# Mutating a minibinder against an MmcQ/YjbR family protein

The target was a DNA-binding protein of the MmcQ/YjbR family.

Target sequence: MTPDEVSAYALSKPGAWADQPWEGDDVAKVGDKIFAFLGGGGPDGARVGVKLGSRAEADEWIAEFPDDAAVSPYIGRHGWNTLAIGGAVPDEALREAIDTSYDLVVGKLPRSQRPDSSSSRSS

Starting binder, 92 residues: SMREDIEKILEGLSKEEKEQIKRILEKVKEEVEKAGKPLEEITNEEFKRIASKYTPPPVRETVRGLFYYMLAMSEVDAYEFYKTLLSVLNSQ

In silico complex, binder last:
Amino acid sequence: MTPDEVSAYALSKPGAWADQPWEGDDVAKVGDKIFAFLGGGGPDGARVGVKLGSRAEADEWIAEFPDDAAVSPYIGRHGWNTLAIGGAVPDEALREAIDTSYDLVVGKLPRSQRPDSSSSRSS
Amino acid sequence: SMREDIEKILEGLSKEEKEQIKRILEKVKEEVEKAGKPLEEITNEEFKRIASKYTPPPVRETVRGLFYYMLAMSEVDAYEFYKTLLSVLNSQ
């Protein structure tokens, strides 16, 4: 996946919207919360920032991809990792990481902010 | 804790840089109150918008980190974040 494809995938999630909270920084949000840090690669290439669970759960990703997954700055204590795009993390795993982050963030939103608010949708 | 996270984000700032962040918080309070609204009702979006306007270059990266903490943490309320940040800054 390219960085543009990663961004498009994140923004395809229900209720996802693009924001630039800081100049040069692109994010995907659902409700008023970030679920993916997009764009803005460092000197080491393009990356995506995602929430992967507890710090311990997120550390499992670093154990599996030690050169292409790292603890995110500022919020890493809360289960956020930064994953390299185009490195050792397979495209399917990048999609799963974005899905996980989206689900965790949506699960913490007030009900009124969640994209699927249908109460009759018990399938 | 939120206090510990904020202390970590502020780690390494000079006294002058911390005073610049205090002035940003003063501007946030002033604009919210001028709009006729109690500070307790500040939203994440309002805090981001106002703080961004008043962030001088020396503290730009730190304020960026504070924004990402506030916006990414699902449980963080903008008013609680404001109070805790001010408390940390005043303790130093």

The target's site combined strand residues (Lys33, Ile34, Phe37, Trp80), a loop carrying Pro21, Trp22 and Asp25, another carrying Tyr74, Ile75, Arg77 and His78, and a helix bearing Val105 and Lys108. The binder met it with helices 1, 3 and 4 and nearby loops.

All structures, and all verdicts on whether binding rose, fell or held, were computed rather than measured. Each step mutated the best design so far and was compared with it, and only predicted gains were carried forward. Below, residues belong to the binder unless marked as the target's.

## Step 1: Valine in place of Glu4, tyrosine in place of Gly65, arginine in place of Tyr69

Glu4 formed a salt bridge with target Arg77, Gly65 grazed target Tyr74, and Tyr69 rested against target Ile75. Predicted affinity was far lower. No reliable bound structure emerged, so crowding at position 65 or charge beside a nonpolar patch remained only possible explanations.

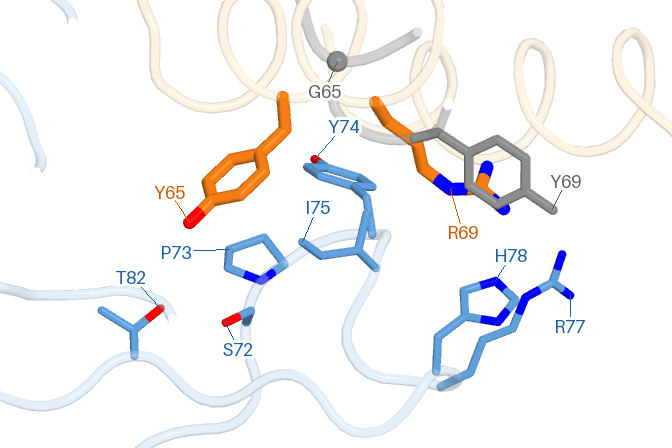
Arginine in place of Tyr69 and tyrosine in place of Gly65 near target Tyr74 and Ile75, with old side chains gray, new ones orange and target residues blue. Here and below, any dashes link polar atoms that lie close in one sampled model; a bond that most other predictions lack is treated as absent in the text.

## Step 2: Asparagine in place of Glu4, threonine in place of Asp5, leucine in place of Ala72

Both helix 1 acids paired with target Arg77, Asp5 also hydrogen-bonded to target His78, and Ala72 nestled against target Phe37 and Trp80. Computed binding went down sharply, leaving the binder's placement uncertain. Lost charge pairing or leucine's bulk could have been responsible.

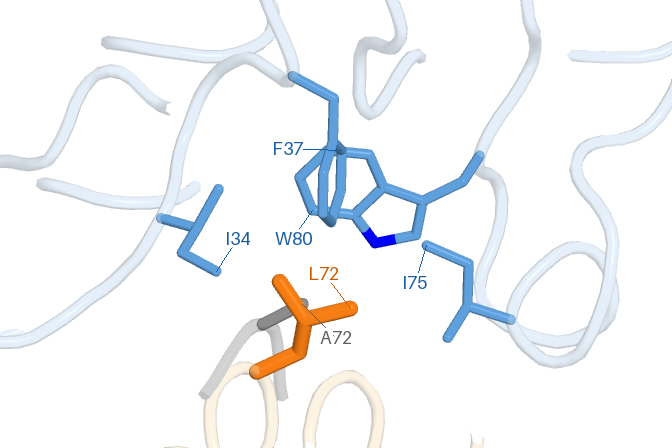
Leucine in place of Ala72, near target Phe37 and Trp80.

## Step 3: Glutamate in place of Asp5, glutamine in place of Met73

Asp5 engaged target Arg77 and His78, while Met73, just past helix 4, touched that histidine and made a backbone hydrogen bond to target Lys33. Predicted binding was essentially unchanged. Glu5 kept the salt bridge and Gln73 hydrogen-bonded to target Lys51 and Trp80, perhaps merely replacing the hydrogen bonds given up.

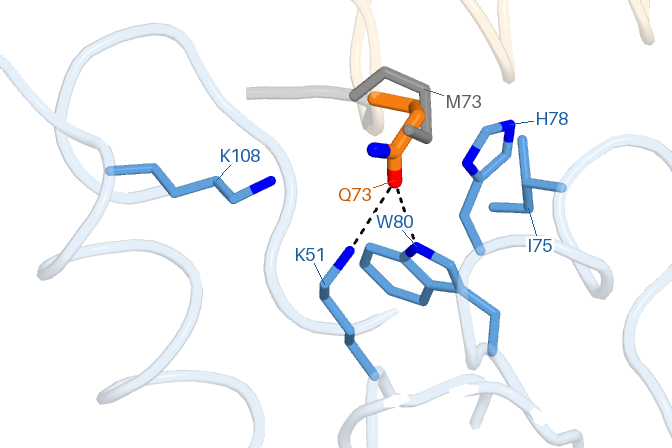
Glutamine in place of Met73, near target Lys51, His78 and Trp80.

## Step 4: Tryptophan in place of Arg64, arginine in place of Tyr68, leucine in place of Ala72

Along helix 4, Arg64 contacted target Trp22 and Asp25, Tyr68 met target Pro21, Asp25 and Phe37, and Ala72 faced target Phe37 and Trp80. The result was a predicted loss. Without a dependable model of the complex, no single mutation could be blamed.

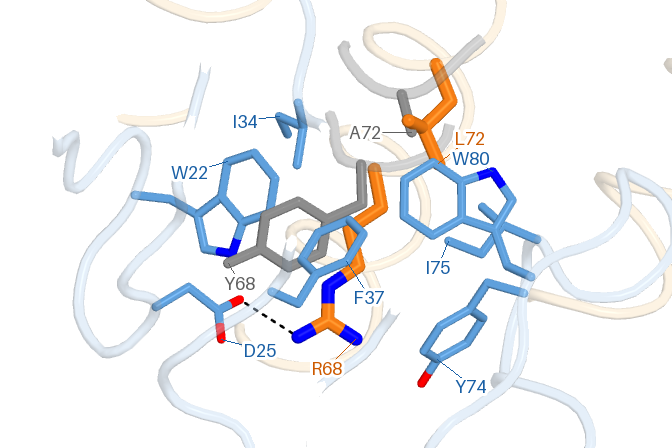
Arginine in place of Tyr68 and leucine in place of Ala72, near target Asp25, Phe37 and Trp80.

## Step 5: Lysine in place of Arg60, leucine in place of both Phe67 and Ala72

Arg60 and Phe67 leaned on target Trp22, and Ala72 on target Phe37 and Trp80. Predicted affinity was lower, and the new contacts were unresolved. Every variant with Leu72 had fared poorly, suggesting limited room there, although that mutation never came alone.

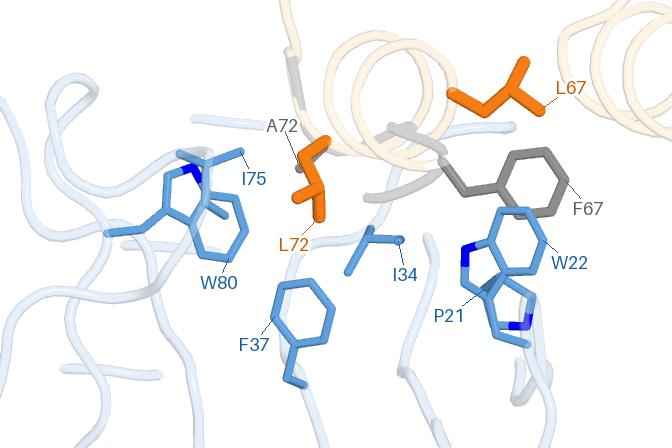
Leucine in place of Phe67 and Ala72, near target Trp22, Phe37 and Trp80.

## Step 6: Tryptophan in place of Asp5, phenylalanine in place of Thr55, isoleucine in place of Arg60

Asp5 held target Arg77 and His78, while Thr55 and Arg60 bordered target Trp22. Computed binding went down, with no trustworthy bound arrangement. The added hydrophobic bulk may have fitted too poorly to repay the missing salt bridge.

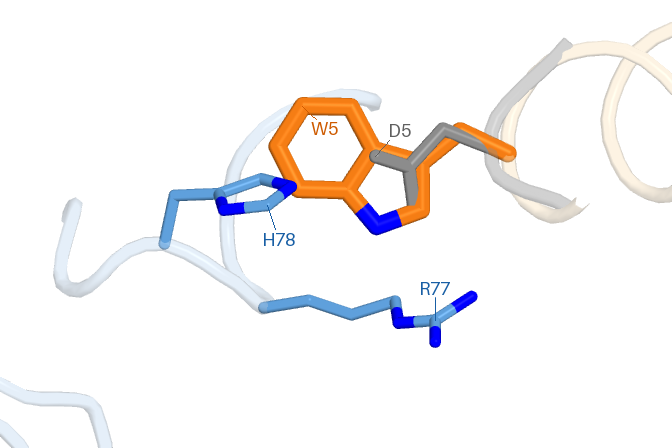
Tryptophan in place of Asp5, overlaid on the earlier design's pose near target Arg77 and His78.

## Step 7: Aspartate in place of both Ile9 and Ser74, leucine in place of Val63

Ile9 touched target Tyr74, Ser74 target Lys108, and Val63 target Trp22. Predicted binding was reduced. The binder could not be placed reliably, but a carboxylate at position 9 would plausibly suit an aromatic neighbor less than isoleucine did.

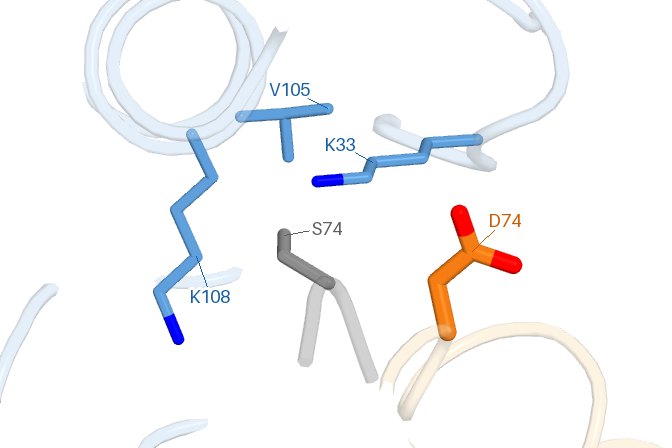
Aspartate in place of Ser74, near target Lys33, Val105 and Lys108.

## Step 8: Methionine in place of Arg64, tyrosine in place of Ser74

Arg64 lay against target Trp22 and paired with target Asp25; Ser74 met target Lys108. Predicted affinity stayed about level. Met64 kept only the tryptophan contact, and the new tyrosine just brushed target His78. The binder shifted, bringing Leu66 onto target Tyr74 and Tyr69 onto target Phe37, which may have offset the lost salt bridge.

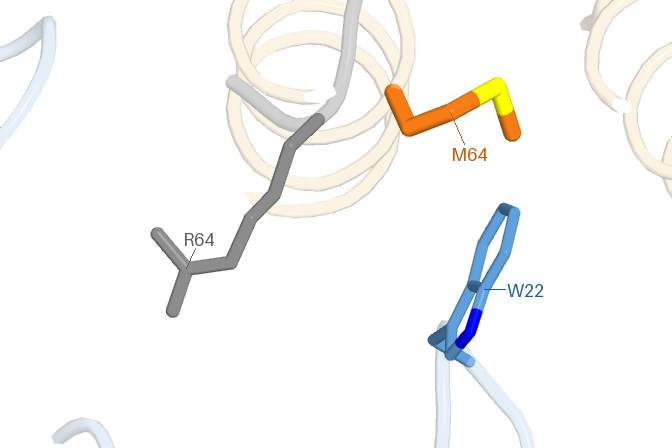
Methionine in place of Arg64 beside target Trp22, with the old binder overlaid on the new pose.

## Step 9: Leucine in place of Ser74

Ser74, in the loop after helix 4, rested on target Lys108. Computed binding hardly moved. Leucine also reached target Lys33 and Val105, but Ala72 lost touch with target Phe37, so the changes may have cancelled.

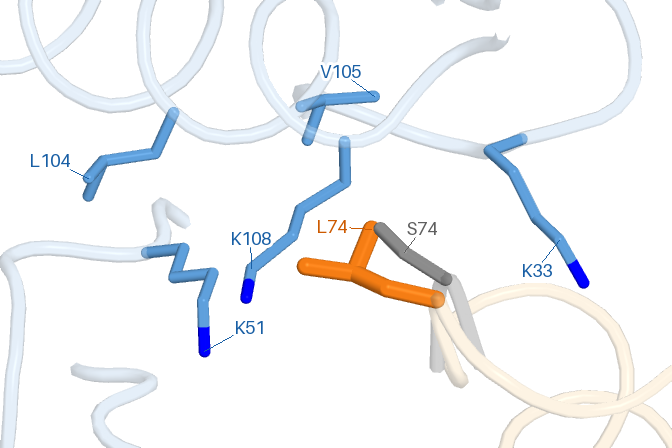
Leucine in place of Ser74, near target Lys33, Val105 and Lys108.

## Step 10: Lysine in place of Glu61, valine in place of Tyr69

Glu61 skimmed target Tyr74, and Tyr69 lay against target Ile75. There was no clear predicted gain or loss. Lys61 stayed peripheral and Val69 scarcely reached the isoleucine, while Tyr68 picked up target Tyr74. The ring at position 69 thus seemed dispensable here.

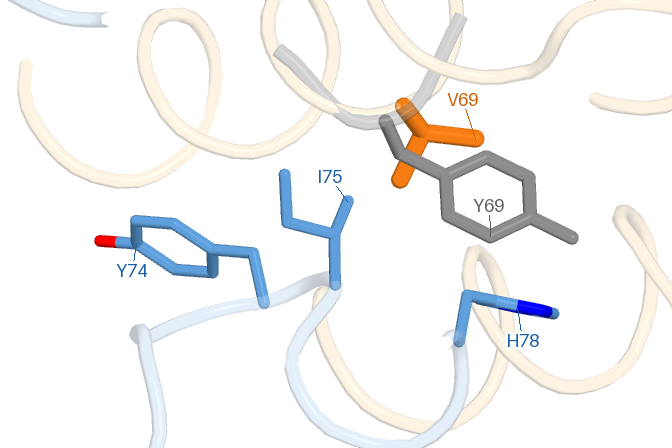
Valine in place of Tyr69, near target Tyr74, Ile75 and His78.

## Step 11: Tyrosine in place of Met73

Met73 met target His78 and hydrogen-bonded through its backbone to target Lys33. Predicted binding held steady, leaving the start as the best design so far. Tyrosine preserved both interactions, suggesting, with the earlier glutamine, a tolerant position.

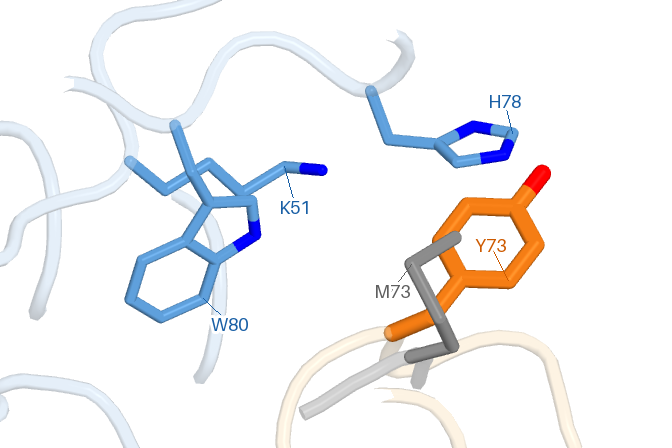
Tyrosine in place of Met73, near target Lys51, His78 and Trp80.

## Step 12: Proline in place of Ser74

Ser74's one partner was target Lys108. Predicted affinity was much higher, and this became the best design so far. Pro74 sat against target Val105 and Lys108, and Lys48 gained a hydrogen bond to the backbone of target Pro21. Leucine had reached the same helix residues without benefit, so contact alone was an unlikely cause. Proline's ring restricts the backbone and probably held the loop in a shape that fitted the target.

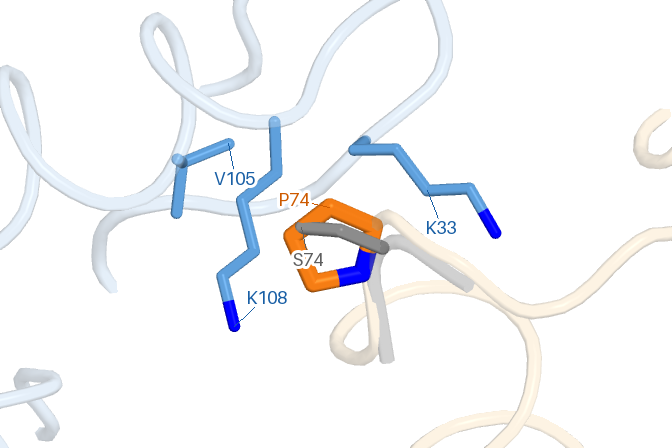
Proline in place of Ser74, near target Lys33, Val105 and Lys108.

## Step 13: Lysine in place of Arg64, asparagine in place of Gly65

Arg64 spanned target Trp22 and Asp25, while Gly65 hardly reached target Tyr74. Computed binding went up, and both mutations were carried forward. Lys64 kept arginine's packing and salt bridge, and Asn65 settled against the tyrosine, possibly filling space that glycine had left empty.

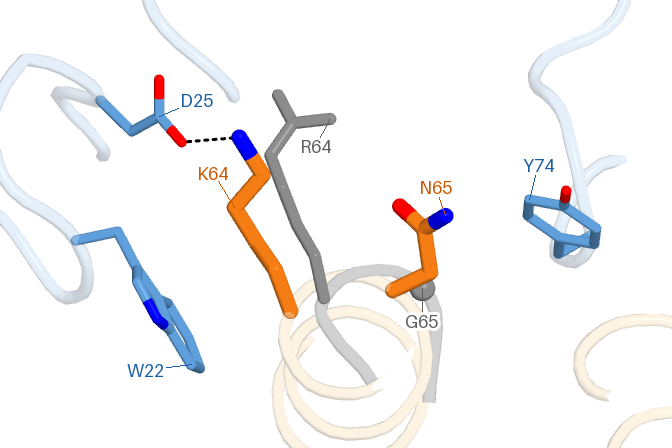
Lysine in place of Arg64 and asparagine in place of Gly65, near target Trp22, Asp25 and Tyr74.

## Step 14: Tyrosine in place of Asn44, glutamine in place of Pro74, aspartate in place of Glu75

Asn44, on helix 3, hydrogen-bonded to the backbone and side chain of target Asp32. Pro74 met target Val105 and Lys108, and Glu75 grazed that lysine. A large predicted loss followed. Tyr44 found no stable partner, although Gln74 retained proline's contacts and Asp75 formed a salt bridge with target Lys108. Lost hydrogen bonds, a looser loop or both likely outweighed that bridge.

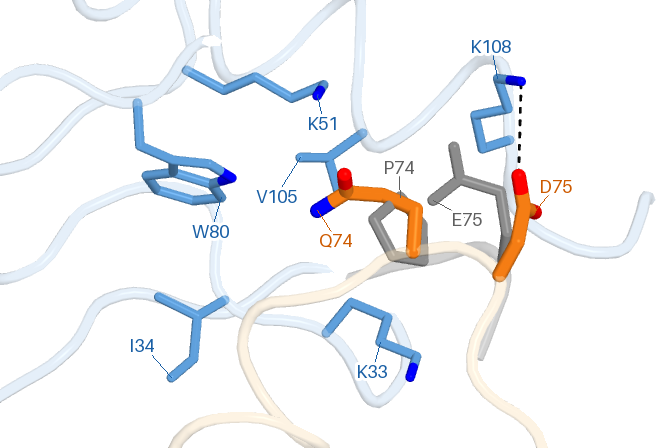
Glutamine in place of Pro74 and aspartate in place of Glu75, near target Lys51, Val105 and Lys108.

## Step 15: Glycine in place of Asn65

Asn65 lay against target Tyr74. With this reversal, predicted binding was reduced. Glycine left only a glancing contact, and because it came alone, the result showed that asparagine helped in this design, perhaps through packing or a steadier helix.

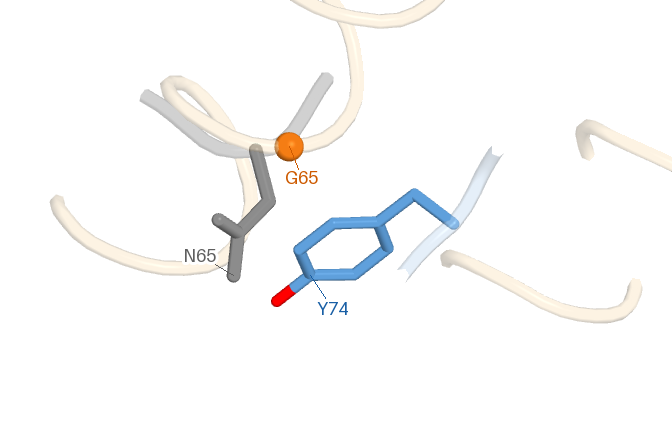
Glycine in place of Asn65, beside target Tyr74.

## Step 16: Valine in place of Lys64, isoleucine in place of Tyr68, tyrosine in place of Pro74

Lys64 and Tyr68 both engaged target Trp22 and Asp25, Tyr68 also touched target Pro21, Ile34 and Phe37, and Pro74 met target Val105 and Lys108. Computed binding fell steeply, and no convincing complex was modelled. Neither valine nor isoleucine could offer the aspartate a polar partner, and removing proline may have added to the damage.

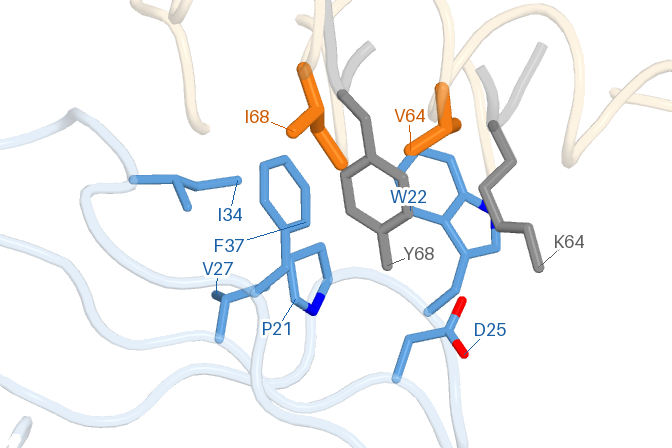
Isoleucine in place of Tyr68 and valine in place of Lys64, overlaid on the earlier design's pose near target Trp22, Asp25 and Phe37.

## Step 17: Threonine in place of Lys48, valine in place of Ser52, glycine in place of Asn65

On helix 3, Lys48 contacted target Pro21 and Trp22, and Ser52 just brushed that tryptophan; Asn65 rested on target Tyr74. Predicted binding was improved, and all three mutations were kept. Val52 pressed against target Trp22, joined by Thr55 and Val63, while Thr48 and Gly65 made only faint contacts. Phe67 left the tryptophan and Glu4 lost its salt bridge. Since Gly65 alone had hurt, the gain presumably came from the helix 3 pair, perhaps through better nonpolar packing around the indole ring.

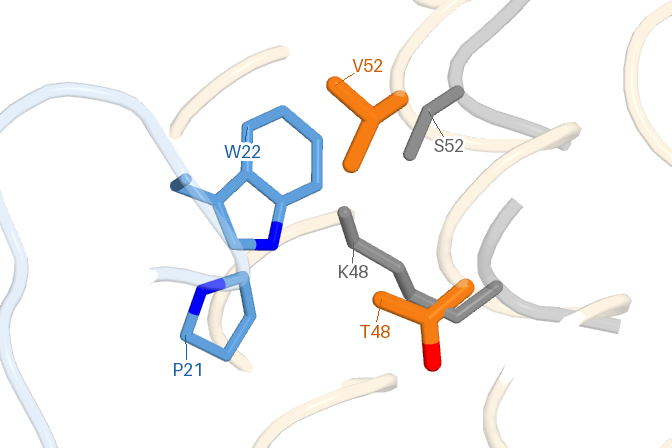
Threonine in place of Lys48 and valine in place of Ser52, near target Pro21 and Trp22.

## Step 18: Leucine in place of Val52, phenylalanine in place of Tyr69, glycine in place of Pro74

Val52 touched target Trp22, Tyr69 target Ile75, and Pro74 target Val105 and Lys108. Predicted affinity was far lower. Leu52 and Phe69 kept their partners, but Gly74 made little contact and Tyr68 slipped off target Pro21 and Ile34. Trading rigid proline for flexible glycine was the likeliest cause.

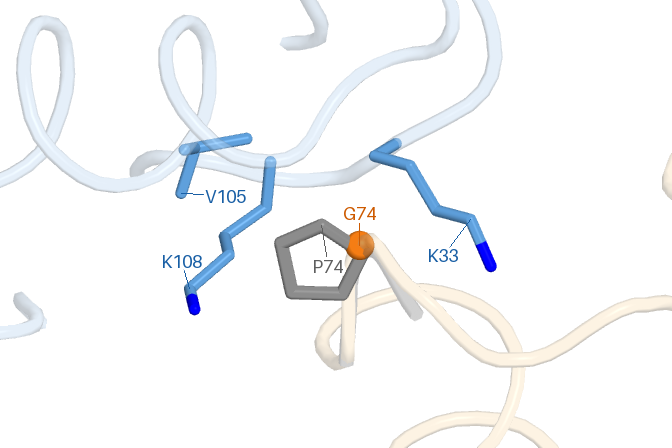
Glycine in place of Pro74, near target Lys33, Val105 and Lys108.

## Step 19: Leucine in place of Ile9

Ile9, on helix 1, leaned on target Tyr74. Computed binding was about the same, so the mutation was not kept. Leucine made the same contact, suggesting that either aliphatic side chain suited the ring.

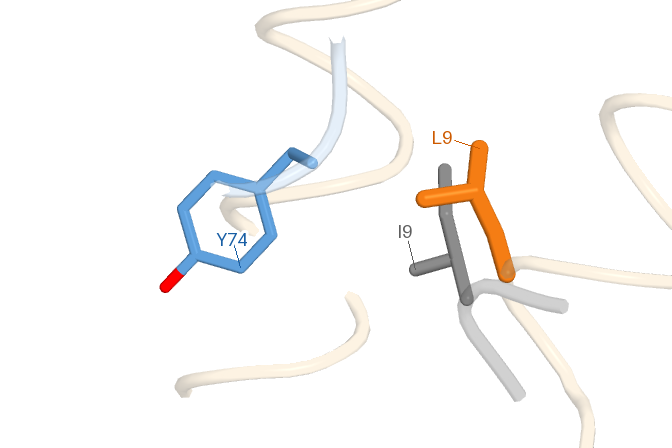
Leucine in place of Ile9, beside target Tyr74.

## What this target wants from a binder

The best design overall came from step 17, with predicted affinity far higher than the start's. It carried threonine in place of Lys48, valine in place of Ser52, lysine in place of Arg64 and proline in place of Ser74.

Final sequence: SMREDIEKILEGLSKEEKEQIKRILEKVKEEVEKAGKPLEEITNEEFTRIAVKYTPPPVRETVKGLFYYMLAMPEVDAYEFYKTLLSVLNSQ

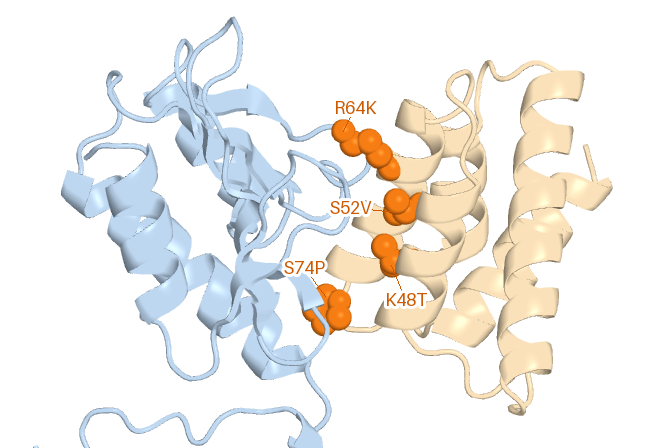
The whole final complex, with the target pale blue, the binder pale orange and side chains that differ from the start as orange spheres.

The predictions favored an interface centered on helix 4 and the following loop. Proline at 74, against target Val105 and Lys108, had the clearest support. Tyr68 supplied broad aromatic packing and a hydrogen bond to target Asp25, small Ala72 fitted against target Phe37 and Trp80, and the backbone at 70, 71, 73 and 76 hydrogen-bonded to target Lys33 and Ile34.

Around target Trp22, the predictions favored nonpolar contact from Val52, Thr55 and Val63, plus a long side chain at 64, where lysine also reached target Asp25. At the edges, the best design kept an acid at 5 for target Arg77, an aliphatic residue at 9 for target Tyr74, and Asn44 for target Asp32.

They argued against replacing Pro74 or Tyr68, enlarging Ala72, and stripping the polar contacts at 5 or 44, though each warning came from mutations made in combination.